Changing a Minibinder Against HpaR

The starting design is a 71-residue helical minibinder that lays its first helix along HpaR, the homoprotocatechuate degradation operon regulator from Psychrobacter. Every structure and binding outcome here comes from computation, and none has been measured.

Target sequence: MSQSYRNLPFLLLKARENLMVQFRPILNKYNVTEQQWRIIRALKEHGDLEPRQLCHYCIILSPSMAGILKRMEEAELIQKIPMEDQRRISIRLTDKAHELHTEALKESNLQYKAIEDKIGKKAMKELYVLLDDLIDEFVD

Starting binder sequence: SREEANRQLDAALEIVQKIYDQAAASLFSEEGLKGFAELIPFFQAWAKAAESGDDDKIIEAALKLIEKYQQ

Predicted complex (target, then binder):
């Protein structure tokens, strides 16, 4: 009988979830969800983005996006910018969201340091390398 | 309150996303493929509710999807 492999995609999903538990107190403090935080991070990294691009970068199901953005706009975290063709919009962070990101990032970095202290600096470096290699090997 | 309703909606969307990710991660077996196929009508109903913008329908469809996934 051949040996079977553990379900690596599911193992990675569980690892991600366990790590996110460590960041949840920070998200709660700033009254943002994980999906909202992903959107803020994506807009900070790439500048203004269309909703479809946000779904791609943030790995968010497209039926969810309109509602998430509506509630973020109500919370004054984003603004919707009409594009030239008027059929499309671009999403931009507000000043409030920029300030939120700056403060939350400081706490997030402290949490990363705590994780590094727990698992070891060498192990953390090796983990980043292996994950980057895995992602790069299977890029479409 | 409106803020409380928004929290319910956002929580429901995060759970739907989590279910999708977990089910998709299990597609590499006959059982995983069959399990995902059984969820498709529930995802379709949820997507239609989400596109309608009706908050009560969105929560109802998410709860039905959660109940199905727990079986």
């Amino acid at each position: 009988m051949s040996q079977s492999y553990r379900n690596l995609p599911f193992l990675l999903l569980k690892a991600r979830e366990n790590l996110m538990v460590q960041f949840r107190p920070i998200l709660n403090k700033y009254n943002v969800t994980e999906q909202q935080w992903r959107i803020i991070r994506a807009l900070k990294e790439h500048g203004d983005l269309e909703p479809r691009q946000l779904c791609h970068y943030c790995i968010i199901l497209s039926p969810s996006m309109a509602g998430i953005l509506k509630r973020m706009e109500e919370a004054e975290l984003i603004q919707k910018i009409p594009m030239e063709d008027q059929r499309r919009i671009s999403i931009r962070l507000t000043d409030k969201a920029h300030e939120l990101h700056t403060e939350a990032l400081k706490e997030s970095n402290l949490q990363y340091k705590a994780i590094e202290d727990k698992i070891g600096k060498k192990a953390m470096k090796e983990l980043y390398v292996l994950l980057d290699d895995l992602i790069d090997e299977f890029v479409d | 309150s409106r803020e409380e309703a928004n929290r319910q909606l956002d929580a429901a969307l995060e759970i739907v996303q989590k279910i999708y990710d977990q089910a998709a991660a299990s597609l590499f077996s006959e059982e995983g493929l069959k399990g995902f196929a059984e969820l498709i009508p529930f995802f379709q109903a949820w997507a239609k509710a989400a596109e309608s913008g009706d908050d009560d329908k969105i929560i109802e469809a998410a709860l039905k999807l959660i109940e199905k996934y727990q079986q």

At the beginning of the binder's helix 1, Arg2, Asn6, Leu9 and Asp10 meet the target's Arg71 and Glu74. Midway along, binder Leu13 rests against target Ser64 and Ile68, binder Glu14 engages target Thr33 through Gln35, and binder Gln17 hydrogen bonds to the backbone of target Ile59 and Leu61. Beyond these, binder Tyr20, Asp21, Gln22, Ala25 and Phe28 cover a patch formed by the target's Pro9, Phe10, Leu13 and Leu61. From helix 2, binder Trp46, Ala47 and Ala50 gather around target Pro63.

Each mutant is made from the best design so far, called the reference, and compared with it. Changes always refer to binder residues.

1. Does L13I/A25T make the binder less effective at binding the target? Result: Yes, it is predicted to be far less effective. In the reference, binder Leu13 lies against target Ser64 and Ile68, while binder Ala25 sits against target Pro9 and Phe10. The mutant cannot be placed reliably on the target. Both new side chains branch close to the backbone, which may crowd these sites or strain helix 1, but their effects cannot be separated.

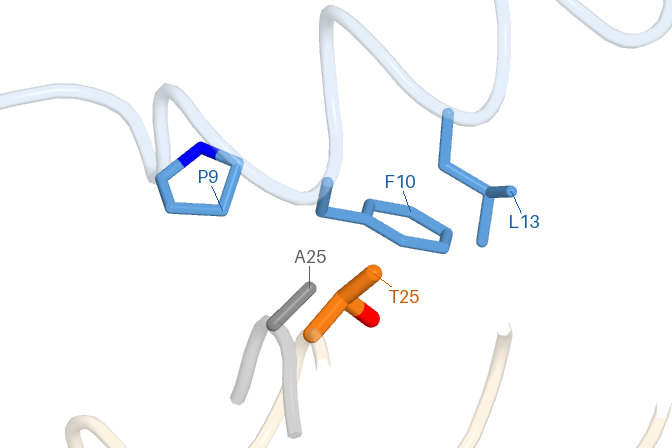
The A25T change beside target Pro9, Phe10 and Leu13, with the old side chain in gray, the new one in orange and target residues in blue. Only one of the repeated predictions is pictured each time, with dashes for its possible hydrogen bonds; the text follows the consensus of the predictions, so the two can differ.

2. Is predicted binding up, down or flat after Q17L? Result: Sharply down. Binder Gln17, in the middle of helix 1, hydrogen bonds to the backbone of the target loop at Ile59 and Leu61. Leucine is similar in size but has no polar group, and no dependable binding arrangement emerges. Those bonds probably help fix the helix in place.

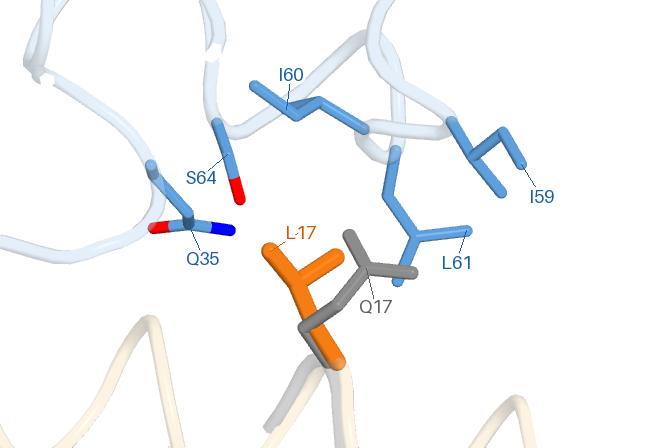
Q17L laid onto the reference pose, near target Gln35, Ile59, Ile60, Leu61 and Ser64.

3. Is it correct to say that the K18I mutant outperforms the reference? Result: No, it is predicted to underperform. Binder Lys18 only grazes target Glu17, and isoleucine makes no lasting contact. Binder Glu14 also loses its hydrogen bond to the backbone of target Gln35. That indirect loss, or the removal of a positive charge near an acidic residue, may explain the decline.

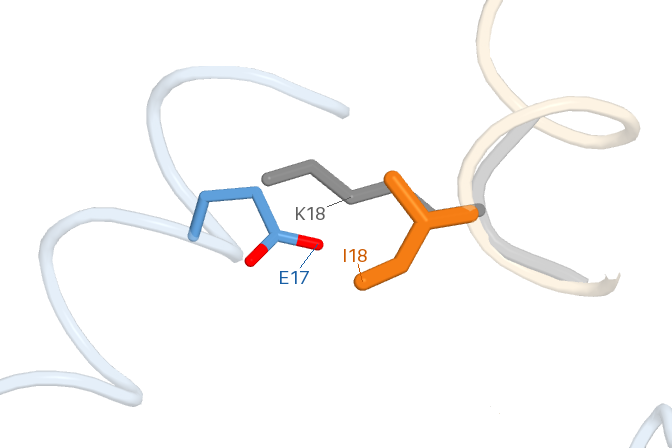
The K18I change and target Glu17.

4. Does the L9S mutant gain or lose affinity for the target? Result: It loses a great deal of predicted affinity. Binder Leu9 leans on target Arg71, which the small serine scarcely reaches. Binder Asn6, Asp10 and Leu13 each lose a contact too, and a new salt bridge from binder Asp55 to target Arg71 does not compensate. Leucine's nonpolar bulk probably supports this end of the interface by covering the arginine's hydrocarbon stem.

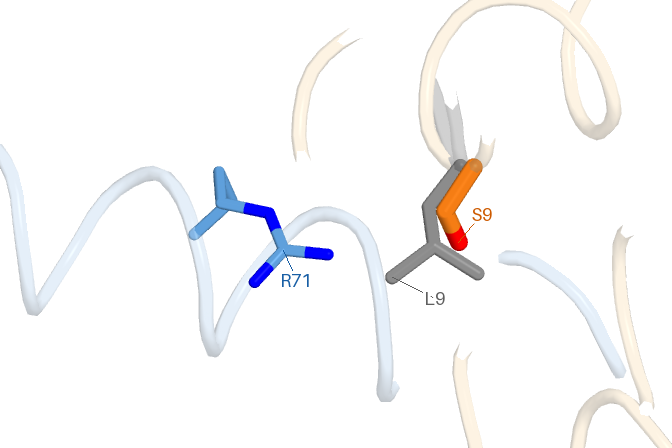
The L9S change and target Arg71.

5. Does N6Y help, hurt or leave binding alone? Result: It hurts, according to the prediction. Binder Asn6 touches target Arg71 and hydrogen bonds to target Glu74. Tyrosine does both and also rests against that glutamate, while binder Lys18 gains a salt bridge to target Glu17. These contacts do not explain the decline.

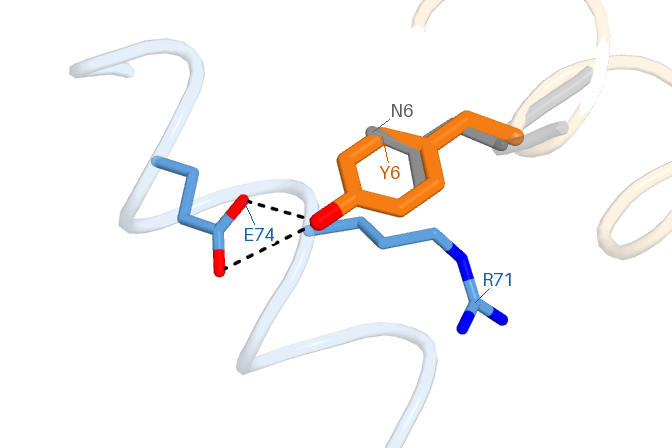
The N6Y change beside target Arg71 and Glu74.

6. Does N6E/K18D leave the binder less effective? Result: Yes, far less effective in the model, with no trustworthy placement on the target. Binder position 6 neighbors target Glu74, and binder position 18 is near target Glu17. Each change therefore brings an acid toward another acid. Repulsion is a plausible cause, though either change could be responsible.

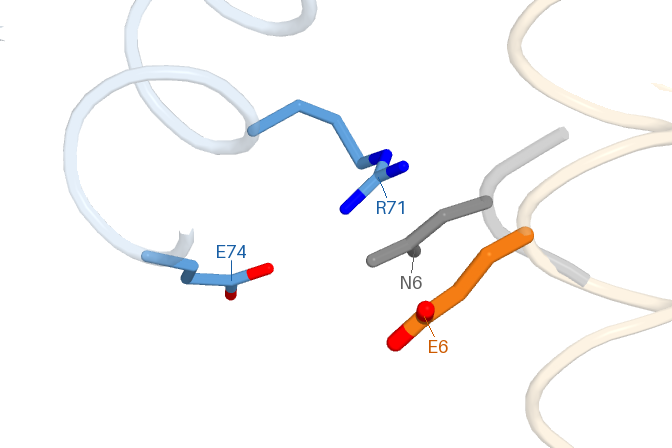
The N6E change beside target Arg71 and Glu74.

7. After L13F, is predicted binding up, down or flat? Result: Up. Binder Phe13 keeps leucine's contacts with target Ser64 and Ile68, extends to Gly67, and forms a hydrogen bond from its own backbone to target Gln35. Glycine has no side chain, so it likely leaves room for a flat ring against the target helix. Binder Lys18 gains a salt bridge to target Glu17, although binder Asn6 and Glu14 lose hydrogen bonds to target Glu74 and Thr33, respectively. L13F is carried forward as the new reference.

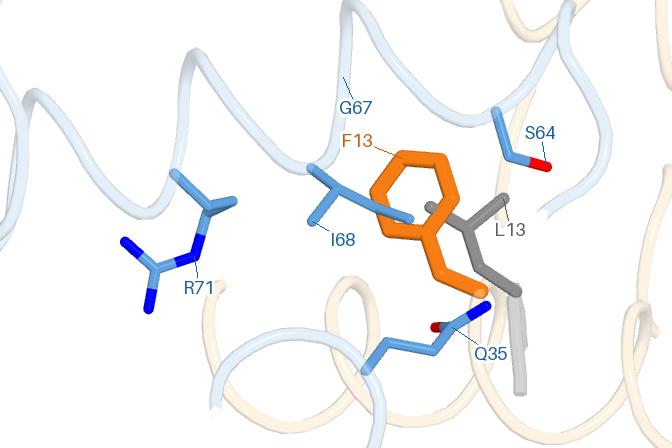
The L13F change among target Gln35, Ser64, Gly67, Ile68 and Arg71.

8. Is it fair to say that E14N/Q22H outperforms the reference? Result: No, it is predicted to fall far short. Binder Glu14 lies along target Thr33, Glu34 and Gln35 and hydrogen bonds to the last, whereas the shorter asparagine only brushes Gln35. Binder His22 keeps glutamine's contact with target Leu13 and adds a hydrogen bond to target Glu17, but binder Lys18 loses its salt bridge there. Lost reach at position 14 is a likely cause, though it is not tested alone.

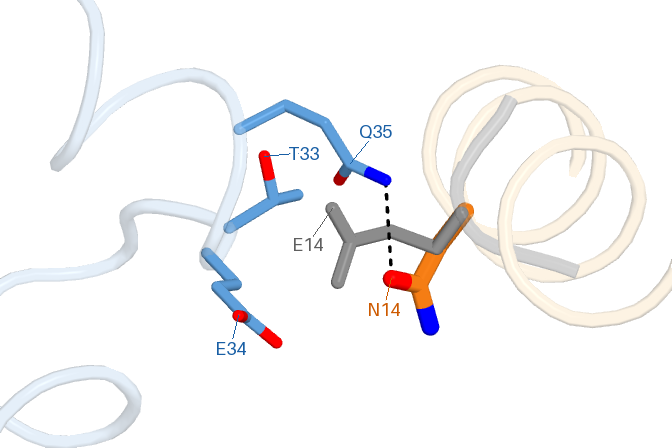
The E14N change beside target Thr33, Glu34 and Gln35.

9. Does the Q17A mutant gain or lose affinity? Result: Its predicted affinity falls steeply. Alanine removes the amide that bonds to the backbone of target Ile59 and Leu61, along with the bulk that touches target Ile60. The binder's position becomes uncertain. Since a small side chain fares as poorly as leucine did, the missing hydrogen bonds are a better explanation than crowding.

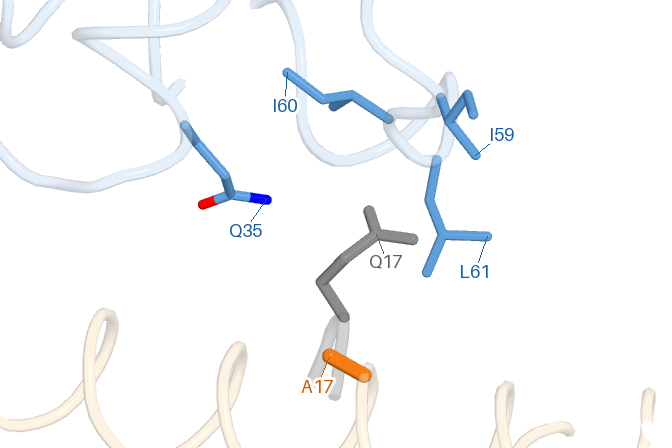
Q17A laid onto the reference pose, near target Gln35, Ile59, Ile60 and Leu61.

10. How does W46Y/I66V rate: helpful, harmful or neutral? Result: Helpful, by the prediction. In the reference, binder Trp46 on helix 2 hydrogen bonds to target Ser64. Tyrosine keeps such a bond and also settles against target Pro63, a ring-on-proline pairing that is often favorable. Binder position 66, on helix 3, has no lasting target contact as either residue. The contacts point toward Tyr46, but an effect of Val66 on the fold cannot be excluded. Binder Lys18 loses its salt bridge to target Glu17, yet the mutant becomes the reference, and both changes are kept.

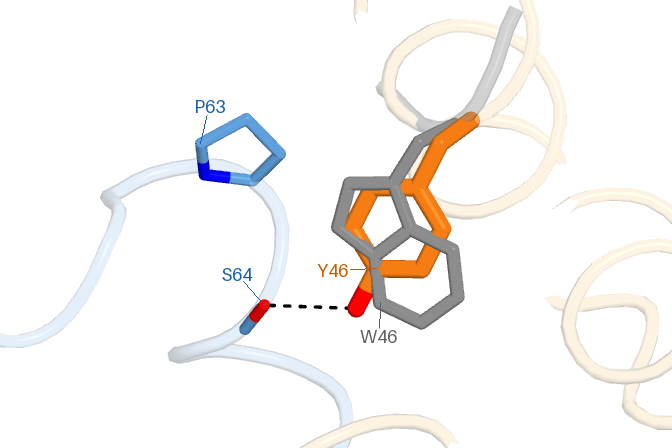
The W46Y change beside target Pro63 and Ser64.

11. Does D10I/F13Y render the binder less effective? Result: Yes, the computed drop is large. Binder Ile10 still touches target Thr33 but cannot form aspartate's salt bridge to target Arg71. Binder Tyr13 covers the same residues as phenylalanine but loses the backbone hydrogen bond to target Gln35, and binder Glu14 also lets go of that residue. Either change may contribute to this loss of polar contacts.

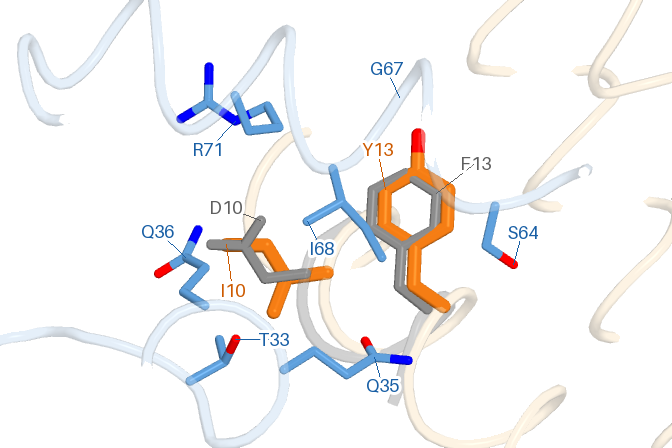
F13Y and D10I among target Thr33, Gln35, Ser64, Gly67, Ile68 and Arg71.

12. Is predicted binding up, down or flat when Q17L is made in the current reference? Result: Far down. Binder Gln17 here touches target Ile60 and Leu61 and still bonds to the loop backbone. With leucine, the model again finds no convincing way to seat the binder. The gains made elsewhere apparently cannot replace those hydrogen bonds.

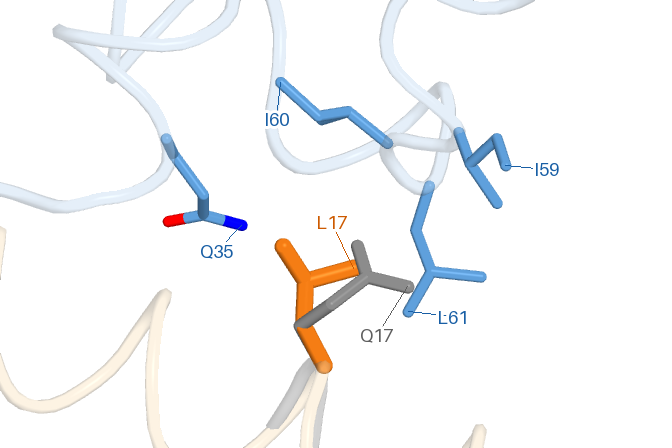
Q17L laid onto the reference pose, beside target Gln35, Ile59, Ile60 and Leu61.

13. Is it correct that Q17V/A25S outperforms the reference? Result: No, it is predicted to do much worse, with no reliable bound arrangement. Binder Val17 offers no side-chain hydrogen bond to the target loop, and binder Ser25 brings a hydroxyl toward nonpolar target Pro9 and Phe10. Earlier mutants suggest that losing Gln17 is enough, so little can be inferred about the serine.

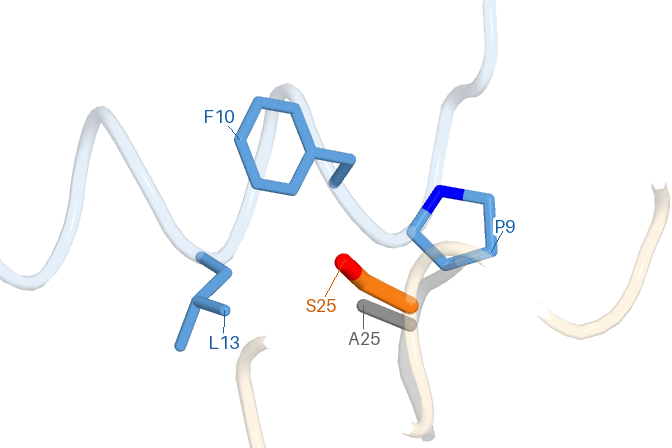
A25S laid onto the reference pose, near target Pro9, Phe10 and Leu13.

14. Does the D10V/K18R mutant gain or lose affinity? Result: It is predicted to lose affinity. Binder Val10 keeps the contact with target Thr33 but gives up the salt bridge to target Arg71. Binder Arg18 forms a salt bridge to target Glu17, which lysine only grazed, but also approaches the positive target Arg24. Both nonpolar replacements of Asp10 occur in weaker mutants, suggesting that its charge matters, although neither comes alone.

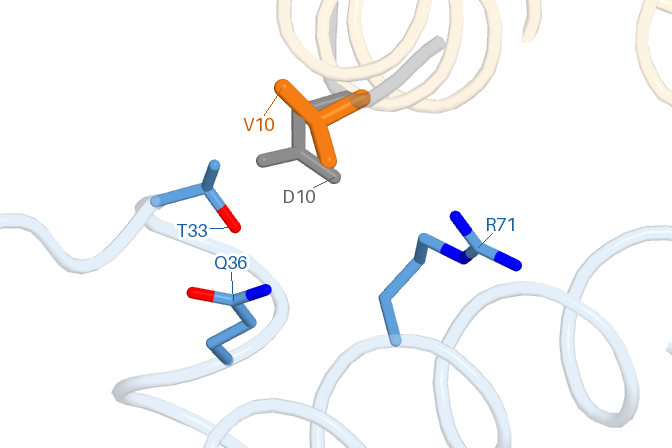
The D10V change beside target Thr33, Gln36 and Arg71.

15. Does F13Y/E14R help, hurt or make no difference? Result: It hurts predicted binding. Binder Tyr13 retains all of phenylalanine's contacts. Binder Arg14 abandons glutamate's contacts with target Thr33 and Gln35 and pairs with target Glu17, close to target Arg24. Removing the negative charge near target Glu34 may seem attractive, but the lost contacts possibly matter more. Tyrosine's share remains unknown.

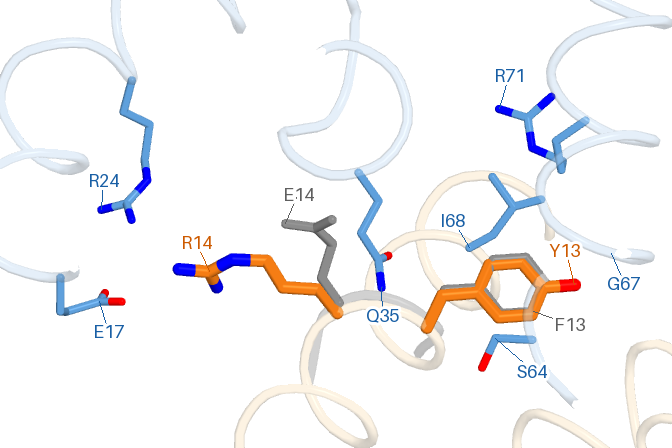
F13Y and E14R with target Glu17, Arg24, Gln35, Ser64, Gly67 and Ile68.

16. Does F13H/K18Q make the binder less effective? Result: Yes, much less so in the prediction. Binder His13 still meets target Ser64, Gly67 and Ile68, but the backbone hydrogen bond to target Gln35 disappears. Binder Gln18 loses lysine's faint contact with target Glu17. A smaller, more polar ring may suit the surface at Ile68 poorly, and the lost charge at position 18 may also count.

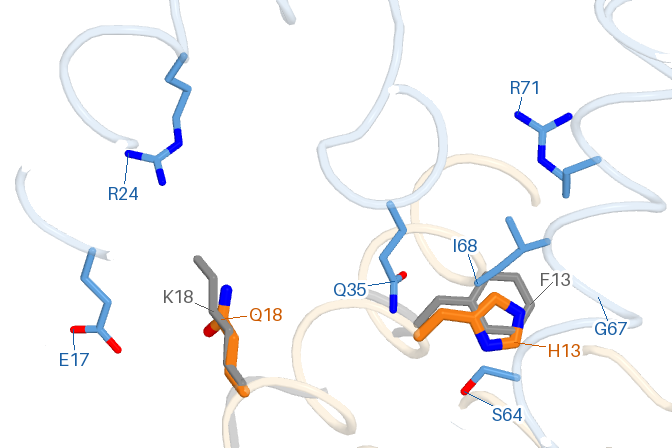
F13H and K18Q with target Glu17, Gln35, Ser64, Gly67 and Ile68.

17. Is predicted binding up, down or flat after F13Y/E14D? Result: Down. Binder Tyr13 keeps the ring contacts but lacks the backbone hydrogen bond to target Gln35. Binder Asp14 bonds to Gln35 through its own backbone, yet loses glutamate's side-chain hold on target Thr33 and Gln35 while staying near the like-charged target Glu34. Aspartate may simply be too short, though the tyrosine again complicates the comparison.

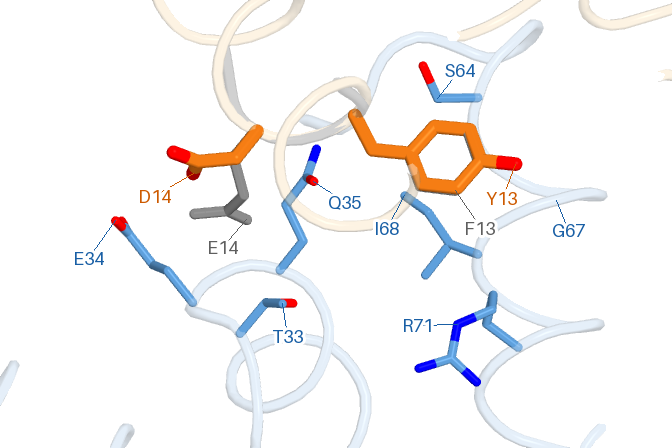
F13Y and E14D with target Thr33, Glu34, Gln35, Ser64, Gly67 and Ile68.

18. Is it true that the Q17K mutant outperforms the reference? Result: No, it is predicted to underperform by a wide margin, and its placement is again uncertain. Lysine can donate hydrogen bonds, but it is longer and charged, and cannot also accept them as binder Gln17 can. The backbone at target Ile59 and Leu61 seems to call for glutamine's particular amide geometry.

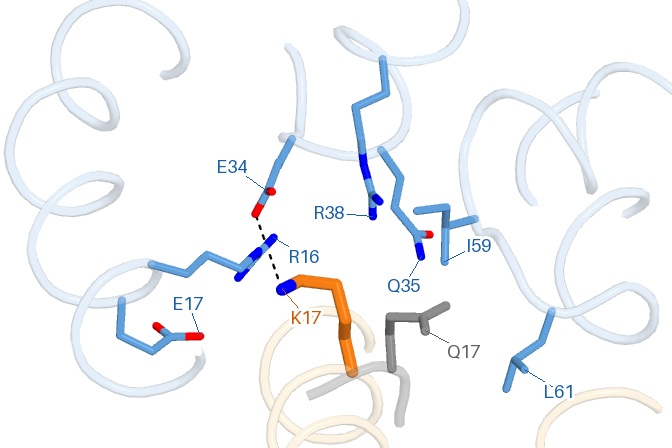
Q17K laid onto the reference pose, near target Arg16, Glu34, Gln35, Arg38, Ile59 and Leu61.

The best design overall is mutant 10, which carries L13F/W46Y/I66V relative to the start. It is predicted to bind far better than the starting design, and its interface is modelled with confidence.

Final binder sequence: SREEANRQLDAAFEIVQKIYDQAAASLFSEEGLKGFAELIPFFQAYAKAAESGDDDKIIEAALKLVEKYQQ

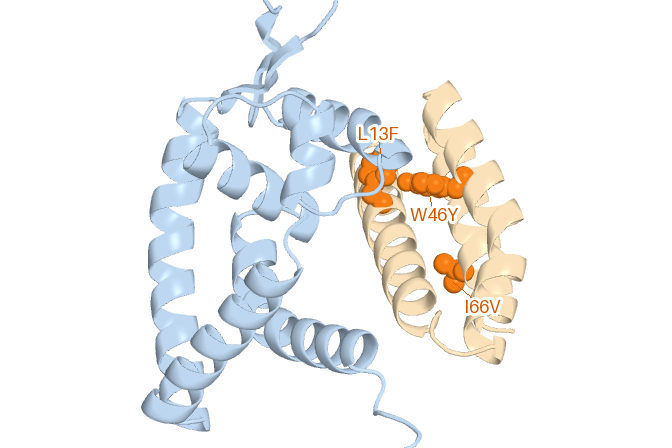
The whole final complex, with the target in pale blue, the binder in pale orange and side chains that differ from the start as orange spheres.

For this target, the predictions favor an interface built around the binder's first helix. The clearest preference is glutamine at binder position 17, bonding to the backbone of target Ile59 and Leu61. Phenylalanine is favored at binder position 13, over target Ser64, Gly67 and Ile68, and leucine at position 9, against target Arg71. Evidence from paired changes supports binder Asp10 for its salt bridge to that arginine and binder Glu14 for its reach to target Thr33 and Gln35. It also supports binder Tyr46 beside target Pro63 and Ser64, tested only with Val66. Binder Ala25 is best left facing target Pro9 and Phe10, though it was never changed alone.

The predictions disfavor replacing binder Gln17, shrinking binder Leu9 to serine, and exchanging binder Asn6 or Lys18 for tyrosine or isoleucine, respectively. More tentatively, they warn against polar rings at binder position 13, nonpolar residues at 10, shorter or positive side chains at 14, and acids facing target Glu17 and Glu74. An added salt bridge or hydrogen bond is no assurance of better predicted binding, especially when it comes at the cost of these central contacts.